Q: The target is ClpS, the ATP-dependent Clp protease adapter protein from Rhizobium: MSENTTVKPTTKAKPKLERPKLYKVILLNDDYTPREFVTIVLKSVFRMSAEAGHRVMMTAHRMGLAVVVVCAKDIAETKAKEAVDLAKEAGFPLMFITEPEE
The starting binder is a nanobody, numbered sequentially along its chain: QVQLQESGGGLVQAGGSLRLSCAASERISSDYIVGWFRQAPGREREFLAQISLRIGFTYYAESVKDRTTISRDNAKNTVYLEMNNLNADDTGIYFCAARNKDRSRYPFQPQYWGQGTQVTVSS

Structure prediction before any mutation:
């Protein structure tokens, strides 16, 4: 039984709008930053509810990291920097990073 | 070099309040985090509270946060600790301490310490 592949004749080329690449803002767990301070950063910089912030902190504690928000690159980088700067001013090593969402 | 001087210790009755002052020998940089610690006899030094001099952010140890206030007066180069509803377990030597905010890897390990002031709570 021979295999014979017939290419379908109609592949319509649709215009594709390139969507902006989205970026994750990721909270990294650390052993030094108090949970109370993490909550404040999540609320003030990321406007999270107390409930959502708690879930993010618990995920970061258990898994070593947690996604905080997914947004456009410029916004993700700005908010990550704002959060890290606030932690630095408060004297804690709390870290947020950005990664492309695949 | 930062030199810190505590004052306001002494004998306090149970249920009362204390107000401690920490004066720096010269204007302390806004890049510093100033904290209060205490040491009861036979125990290790315990973190109580800290304040960022630049942004005024305060953080408190859970065990005392419901009755403790840390504040600053940058014009007087002074940081204050107020604590209410004292009991015998609050007896100890109270220390003011400072660290540069950039020492974030060691957030509860100050660079500079005051000499300490004794607080004794009587029943």
């Amino acid at each position: 039984m021979s295999e014979n592949t017939t290419v379908k004749p109609t592949t319509k080329a649709k215009p594709k709008l390139e969507r902006p690449k989205l970026y994750k803002v990721i909270l990294l767990n650390d052993d030094y930053t108090p949970r109370e301070f993490v909550t404040i950063v999540l609320k003030s910089v990321f406007r999270m509810s107390a409930e959502a912030g708690h879930r993010v902190m618990m995920t970061a504690h258990r898994m070593g990291l947690a996604v905080v928000v997914v947004c456009a690159k410029d916004i993700a980088e700005t908010k990550a920097k704002e959060a890290v700067d606030l932690a630095k001013e408060a004297g804690f090593p709390l870290m947020f990073i950005t990664e492309p969402e695949e | 070099q930062v030199q810190l001087q505590e004052s306001g210790g002494g004998l306090v009755q149970a249920g009362g309040s204390l107000r401690l002052s920490c004066a720096a020998s010269e204007r302390i940089s806004s890049d510093y985090i100033v904290g209060w610690f205490r040491q009861a006899p036979g125990r290790e030094r315990e973190f109580l509270a800290q304040i960022s001099l630049r942004i005024g952010f305060t953080y408190y140890a859970e065990s005392v946060k419901d009755r403790t206030t840390i504040s600053r007066d940058n014009a007087k180069n002074t940081v204050y600790l107020e604590m209410n509803n004292l009991n015998a377990d609050d007896t100890g030597i109270y220390f003011c301490a400072a660290r540069n905010k950039d020492r974030s890897r060691y957030p509860f390990q100050p660079q500079y310490w005051g000499q300490g002031t004794q607080v004794t709570v009587s029943s």

A: All structures and outcomes here are computed rather than measured, and real binding may differ.

Q: After Arg99→Asn + Phe108→Tyr in the binder, does it attach better?

A: No, it is predicted to attach less well. In CDR3, Arg99 rested against target Gly91 and hydrogen-bonded to its backbone, while Phe108 only grazed target Tyr32. The variant has no reliable placement. Asparagine may be too short to reach Gly91, though either substitution could be responsible.

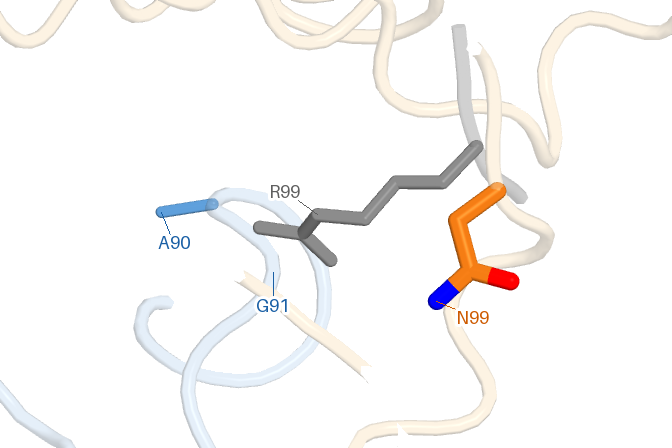
Arg99→Asn near target Ala90 and Gly91, with the old side chain gray, the new one orange and target residues blue. In every panel, a dashed line is a polar contact in that particular model; only those that persist from model to model count as bonds in the text.

Q: Suppose Ser52→His + Arg99→Tyr were present. Would the binder be poorer?

A: Yes, much poorer in the prediction. Ser52, in CDR2, hydrogen-bonded to the backbone of target Glu89. Rings now replace both this small residue and the flexible arginine, plausibly disrupting both backbone bonds, but the pose is too uncertain to tell.

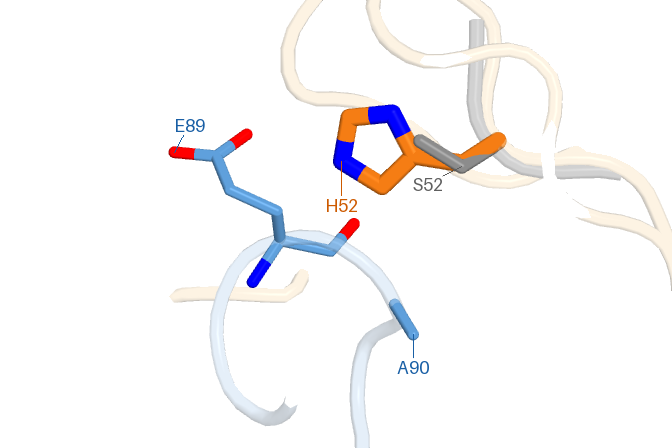
Ser52→His near target Glu89 and Ala90, overlaid on the earlier pose.

Q: Quick check on Arg54→Lys + Asp102→Asn: gain, loss or wash?

A: A predicted gain, and both are kept. Arg54's salt bridge to target Glu89 gives way to a glancing lysine contact, and position 102 loses its faint touch on target Lys88. Binder Ser52 trades its bond to Glu89's backbone for one to the side chain, binder Phe57 swaps target Ile40 for Leu86, and binder Ile33 leaves target Gly91. These shifts don't clearly explain the gain.

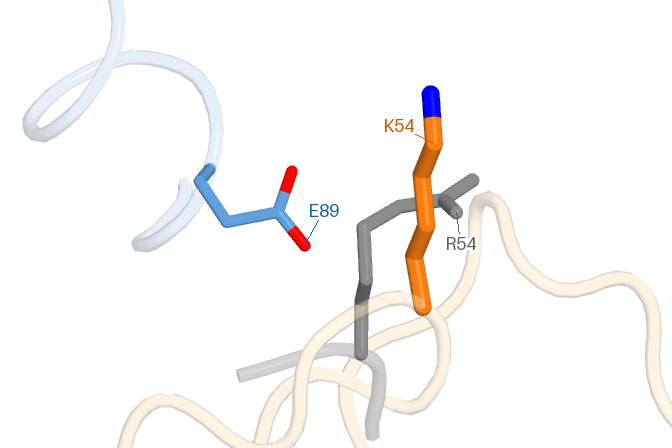
Arg54→Lys beside target Glu89.

Q: Is Lys101→Ile + Phe108→Leu stronger or weaker than the best design so far?

A: Stronger, as modelled, so both carry forward. Lys101 formed a salt bridge with target Glu89, which isoleucine only brushes. The pose shifts, and position 108 moves from target Pro34 and Phe92 to Tyr32. Binder Ile33 returns to target Gly91, and binder Ser52 to Glu89's backbone. The new seating may outweigh the lost charge pair.

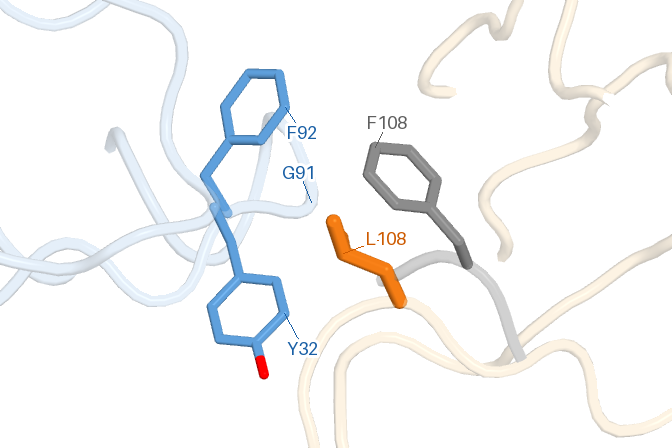
Phe108→Leu near target Tyr32, Gly91 and Phe92, with the old binder overlaid on the new pose.

Q: Does Tyr59→Arg + Leu108→Phe improve attachment?

A: No, predicted attachment drops. Binder Tyr59 lay against target Pro34, Glu36 and Phe92; arginine exchanges Glu36 for Tyr32. Phe108 finds no lasting contact where leucine met Tyr32. Binder Lys54 gains a salt bridge to target Glu89, but that apparently cannot compensate.

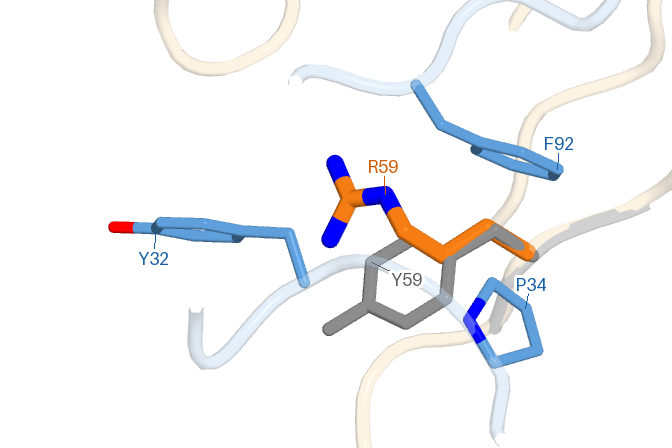
Tyr59→Arg near target Tyr32, Pro34 and Phe92, with the old binder overlaid on the new pose.

Q: Would Phe57→Trp + Leu108→Ile make a poorer binder?

A: Yes, a far poorer one is expected. Tryptophan meets the same hydrophobic patch as phenylalanine: target Phe37, Ile40, Ala90 and Phe92. Position 108 moves from target Tyr32 to Pro93. The larger ring or the differently branched isoleucine may fit badly, but the contacts don't settle it.

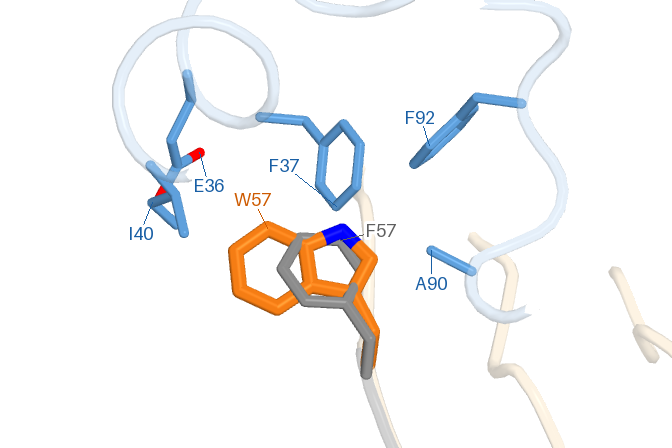
Phe57→Trp among target Glu36, Phe37, Ile40, Ala90 and Phe92.

Q: Phe57→Tyr + Tyr106→Leu: gain, loss or wash?

A: A computed gain, and both stay. Tyr57 keeps the hydrophobic patch while its hydroxyl bonds to target Glu36, which binder Tyr59 stops touching. In CDR3, Leu106 settles against target Tyr32 and Pro93, where tyrosine had no stable contact. Either the added polar bond or the new nonpolar packing could help.

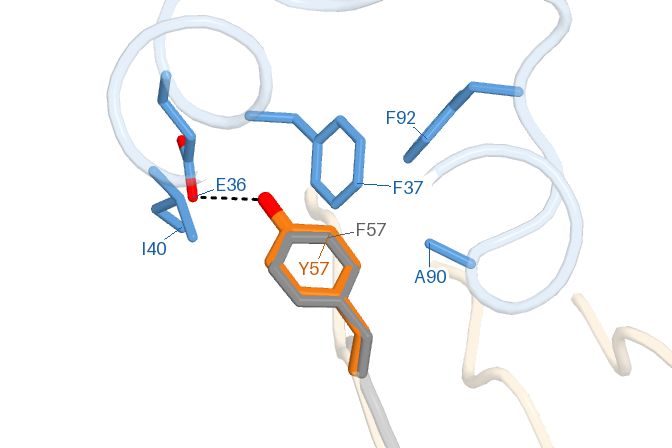
Phe57→Tyr among target Glu36, Phe37, Ile40, Ala90 and Phe92.

Q: Which describes Lys54→His + Leu106→Trp, stronger or weaker?

A: Much weaker, by prediction. The partners are unchanged: target Glu89 for position 54, target Tyr32 and Pro93 for 106. Contacts alone therefore don't explain the loss. Histidine gives up most of lysine's positive charge beside an acid, and tryptophan may be too bulky.

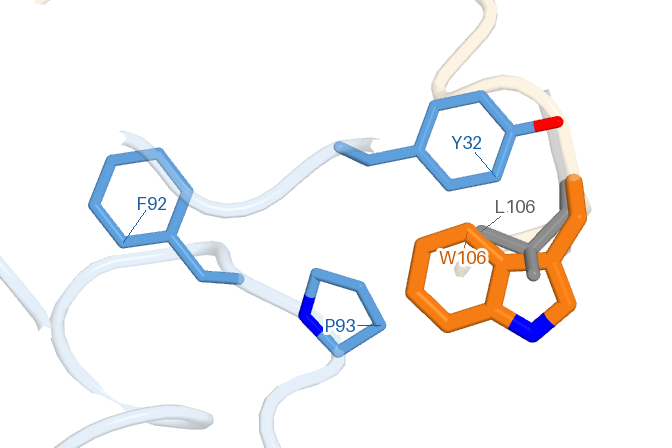
Leu106→Trp near target Tyr32, Phe92 and Pro93.

Q: Does the binder attach better after Tyr57→Gly + Tyr59→Gly?

A: No, it is expected to attach far less well, and no dependable pose emerges. Together these CDR2 rings covered target Pro34, Phe37, Ile40, Ala90 and Phe92. Glycine has no side chain, so the pair probably strips out the interface's hydrophobic core and loosens the loop.

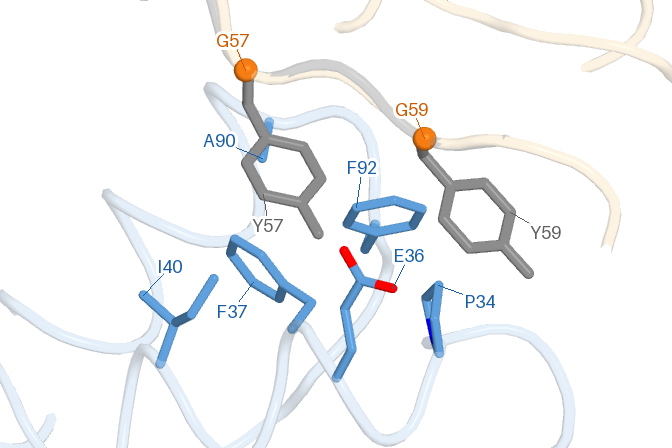
Tyr57→Gly + Tyr59→Gly near target Pro34, Phe37, Ile40 and Phe92, overlaid on the earlier pose.

Q: Suppose we take Ile33→Val + Ile55→Met. Is the binder poorer?

A: Yes, the predicted loss is large. In CDR1, the shorter valine hardly reaches target Gly91, which isoleucine lay against. Met55 keeps target Glu89 and Ala90 and adds Leu86, but binder Tyr57 loses target Ile40. Methionine's extra reach may disturb the neighbouring ring.

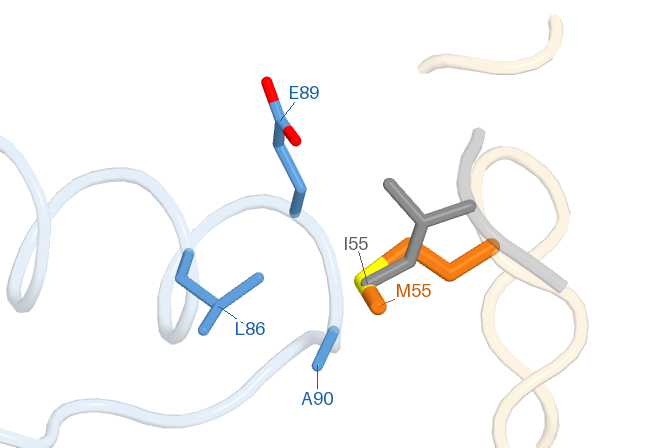
Ile55→Met near target Leu86, Glu89 and Ala90.

Q: Gain, loss or wash for Lys54→Arg + Ile55→Arg + Tyr57→Phe?

A: A large predicted loss, with no trustworthy placement. Arg54 and Phe57 both appeared in earlier, well-placed designs, which casts suspicion on Arg55: a long charged chain replaces compact packing on target Glu89 and Ala90. Phenylalanine also cannot bond to target Glu36, so the blame remains uncertain.

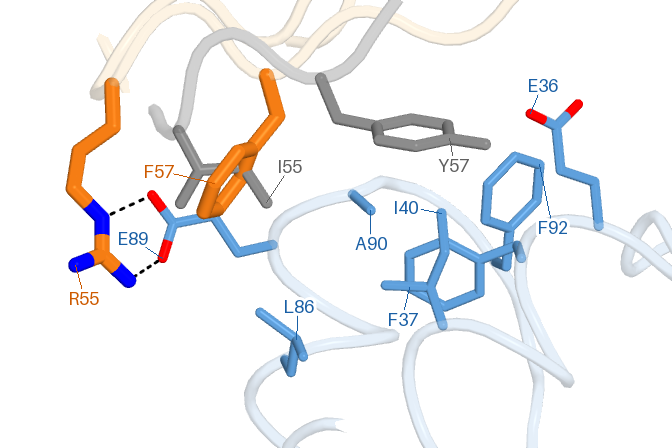
Tyr57→Phe and Ile55→Arg near target Glu36, Phe37, Glu89, Ala90 and Phe92.

Q: Is Ile28→Leu + Ser104→Gly + Pro107→Asn stronger or weaker than the best design so far?

A: Stronger in the model, and all three are kept. None of the new residues holds a steady contact, and Pro107's contact with target Tyr32 disappears. Nearby, binder Ile101 gains target Lys88, binder Arg105 gains target Met95, and binder Leu108 takes over Tyr32 from Leu106. Adding glycine and removing proline may let CDR3 settle more comfortably.

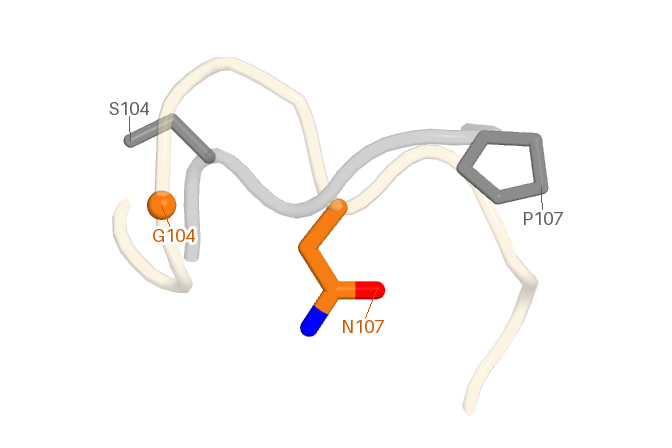
Pro107→Asn and Ser104→Gly, with the old binder overlaid on the new pose and no target residue close enough to draw.

Q: Does this step, Tyr59→Phe + Arg99→Gln, improve attachment?

A: No, computed attachment falls sharply. Phe59 keeps target Pro34 and Phe92, but Gln99 loses arginine's hold on target Gly91. Binder Arg105 and Leu106 also lose contacts with target Pro93, and Arg105 leaves Met95. This suggests that Arg99 anchors CDR3, although the missing hydroxyl at 59 could contribute.

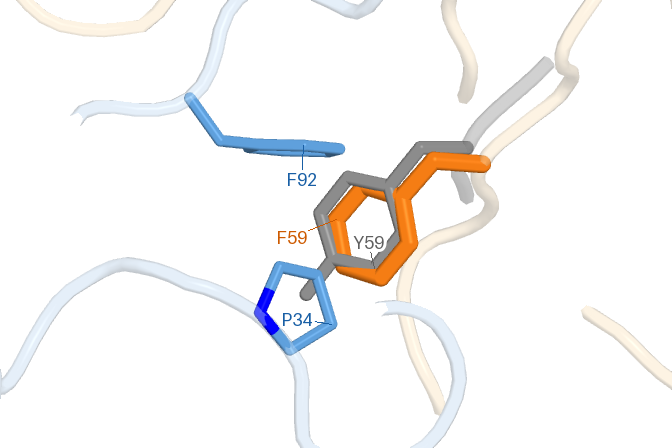
Tyr59→Phe beside target Pro34 and Phe92.

Q: With Ile33→Val + Ile101→Phe + Asn102→Asp, would the binder be poorer?

A: Yes, predicted to be far poorer. Val33 again only skims target Gly91. Phe101 spreads from target Lys88 onto Glu89 and Gly91, while Asp102 loses the hydrogen bond Asn102 now makes to Lys88, despite its complementary charge. Binder Arg105 also loses its bond to target Pro93's backbone, so the larger ring may be displacing the loop.

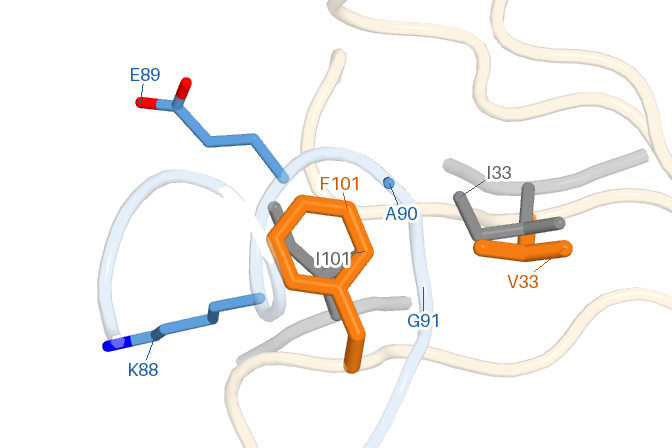
Ile101→Phe and Ile33→Val near target Lys88, Glu89, Ala90 and Gly91.

Q: Quick check on Arg99→Lys + Arg105→Tyr: gain, loss or wash?

A: A heavy loss in the prediction, with no convincing pose. The arginines bonded to the backbone at target Gly91 and Pro93, and Arg105 also lay against Met95. Lysine preserves the charge at 99, so arginine's broad hydrogen-bonding tip may matter, but the change at 105 could equally explain the result.

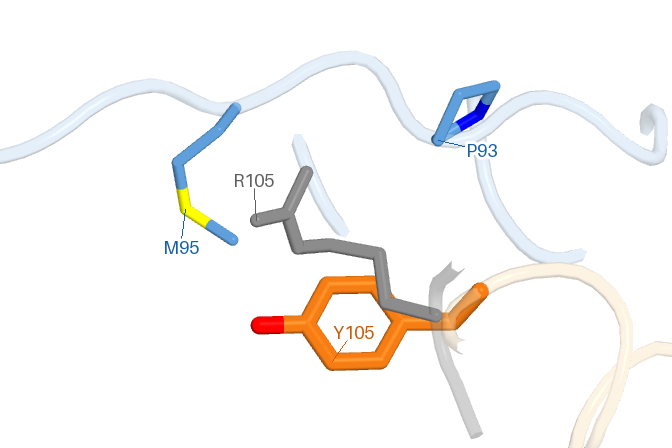
Arg105→Tyr near target Pro93 and Met95, overlaid on the earlier pose.

Q: Which describes Tyr57→Phe + Ile101→Arg, stronger or weaker?

A: Much weaker, as computed. Phe57 keeps the same hydrophobic partners, and Tyr57's bond to target Glu36 was already absent from the best design so far. Arg101 leaves target Lys88 for Glu89 without forming a salt bridge. Positive charge near Lys88 may be unwelcome, though neither substitution is tested alone.

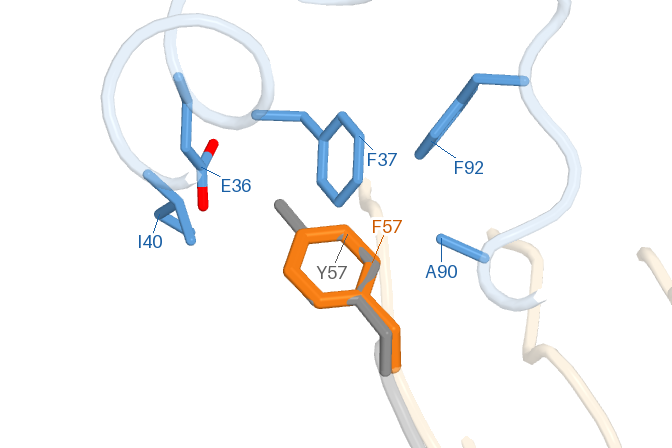
Tyr57→Phe among target Glu36, Phe37, Ile40, Ala90 and Phe92.

Q: Which design comes out best overall?

A: The one carrying Ile28→Leu + Arg54→Lys + Phe57→Tyr + Lys101→Ile + Asp102→Asn + Ser104→Gly + Tyr106→Leu + Pro107→Asn + Phe108→Leu. It is predicted to bind far better than the start, with a confidently modelled interface.

Its sequence is: QVQLQESGGGLVQAGGSLRLSCAASERLSSDYIVGWFRQAPGREREFLAQISLKIGYTYYAESVKDRTTISRDNAKNTVYLEMNNLNADDTGIYFCAARNINRGRLNLQPQYWGQGTQVTVSS

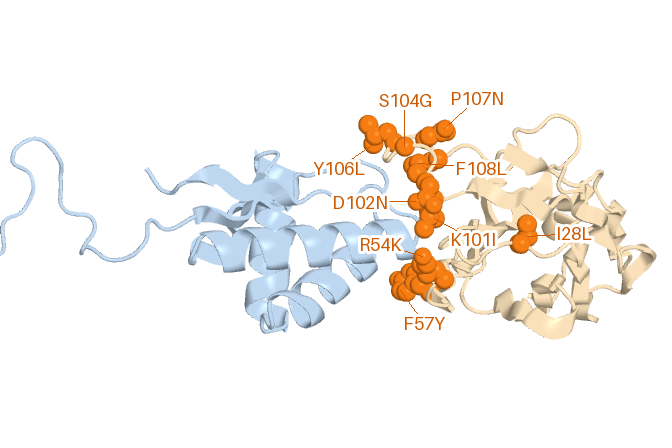
The final complex, with the target pale blue, the binder pale orange and side chains that differ from the start as orange spheres.

Q: What does this target want from a binder?

A: The predictions favor single aromatic rings at binder positions 57 and 59, tyrosines in the best design, covering target Pro34, Phe37, Ile40, Ala90 and Phe92. They also favor hydrogen bonds to the target's backbone: Ser52 to Glu89, Arg99 to Gly91 and Arg105 to Pro93. Around these, they prefer isoleucine at binder positions 33, 55 and 101, leucine at 106 and 108, Lys54 against target Glu89, Asn102 bonding to target Lys88, and probably some freedom in CDR3.

Salt bridges to target Glu89 appear dispensable. The predictions discourage replacing binder Arg99, stripping the rings from 57 and 59, shortening Ile33, putting tryptophan at 57 or 106, or putting arginine at 55, 59 or 101. Because substitutions always came in groups, each single-position preference remains an inference.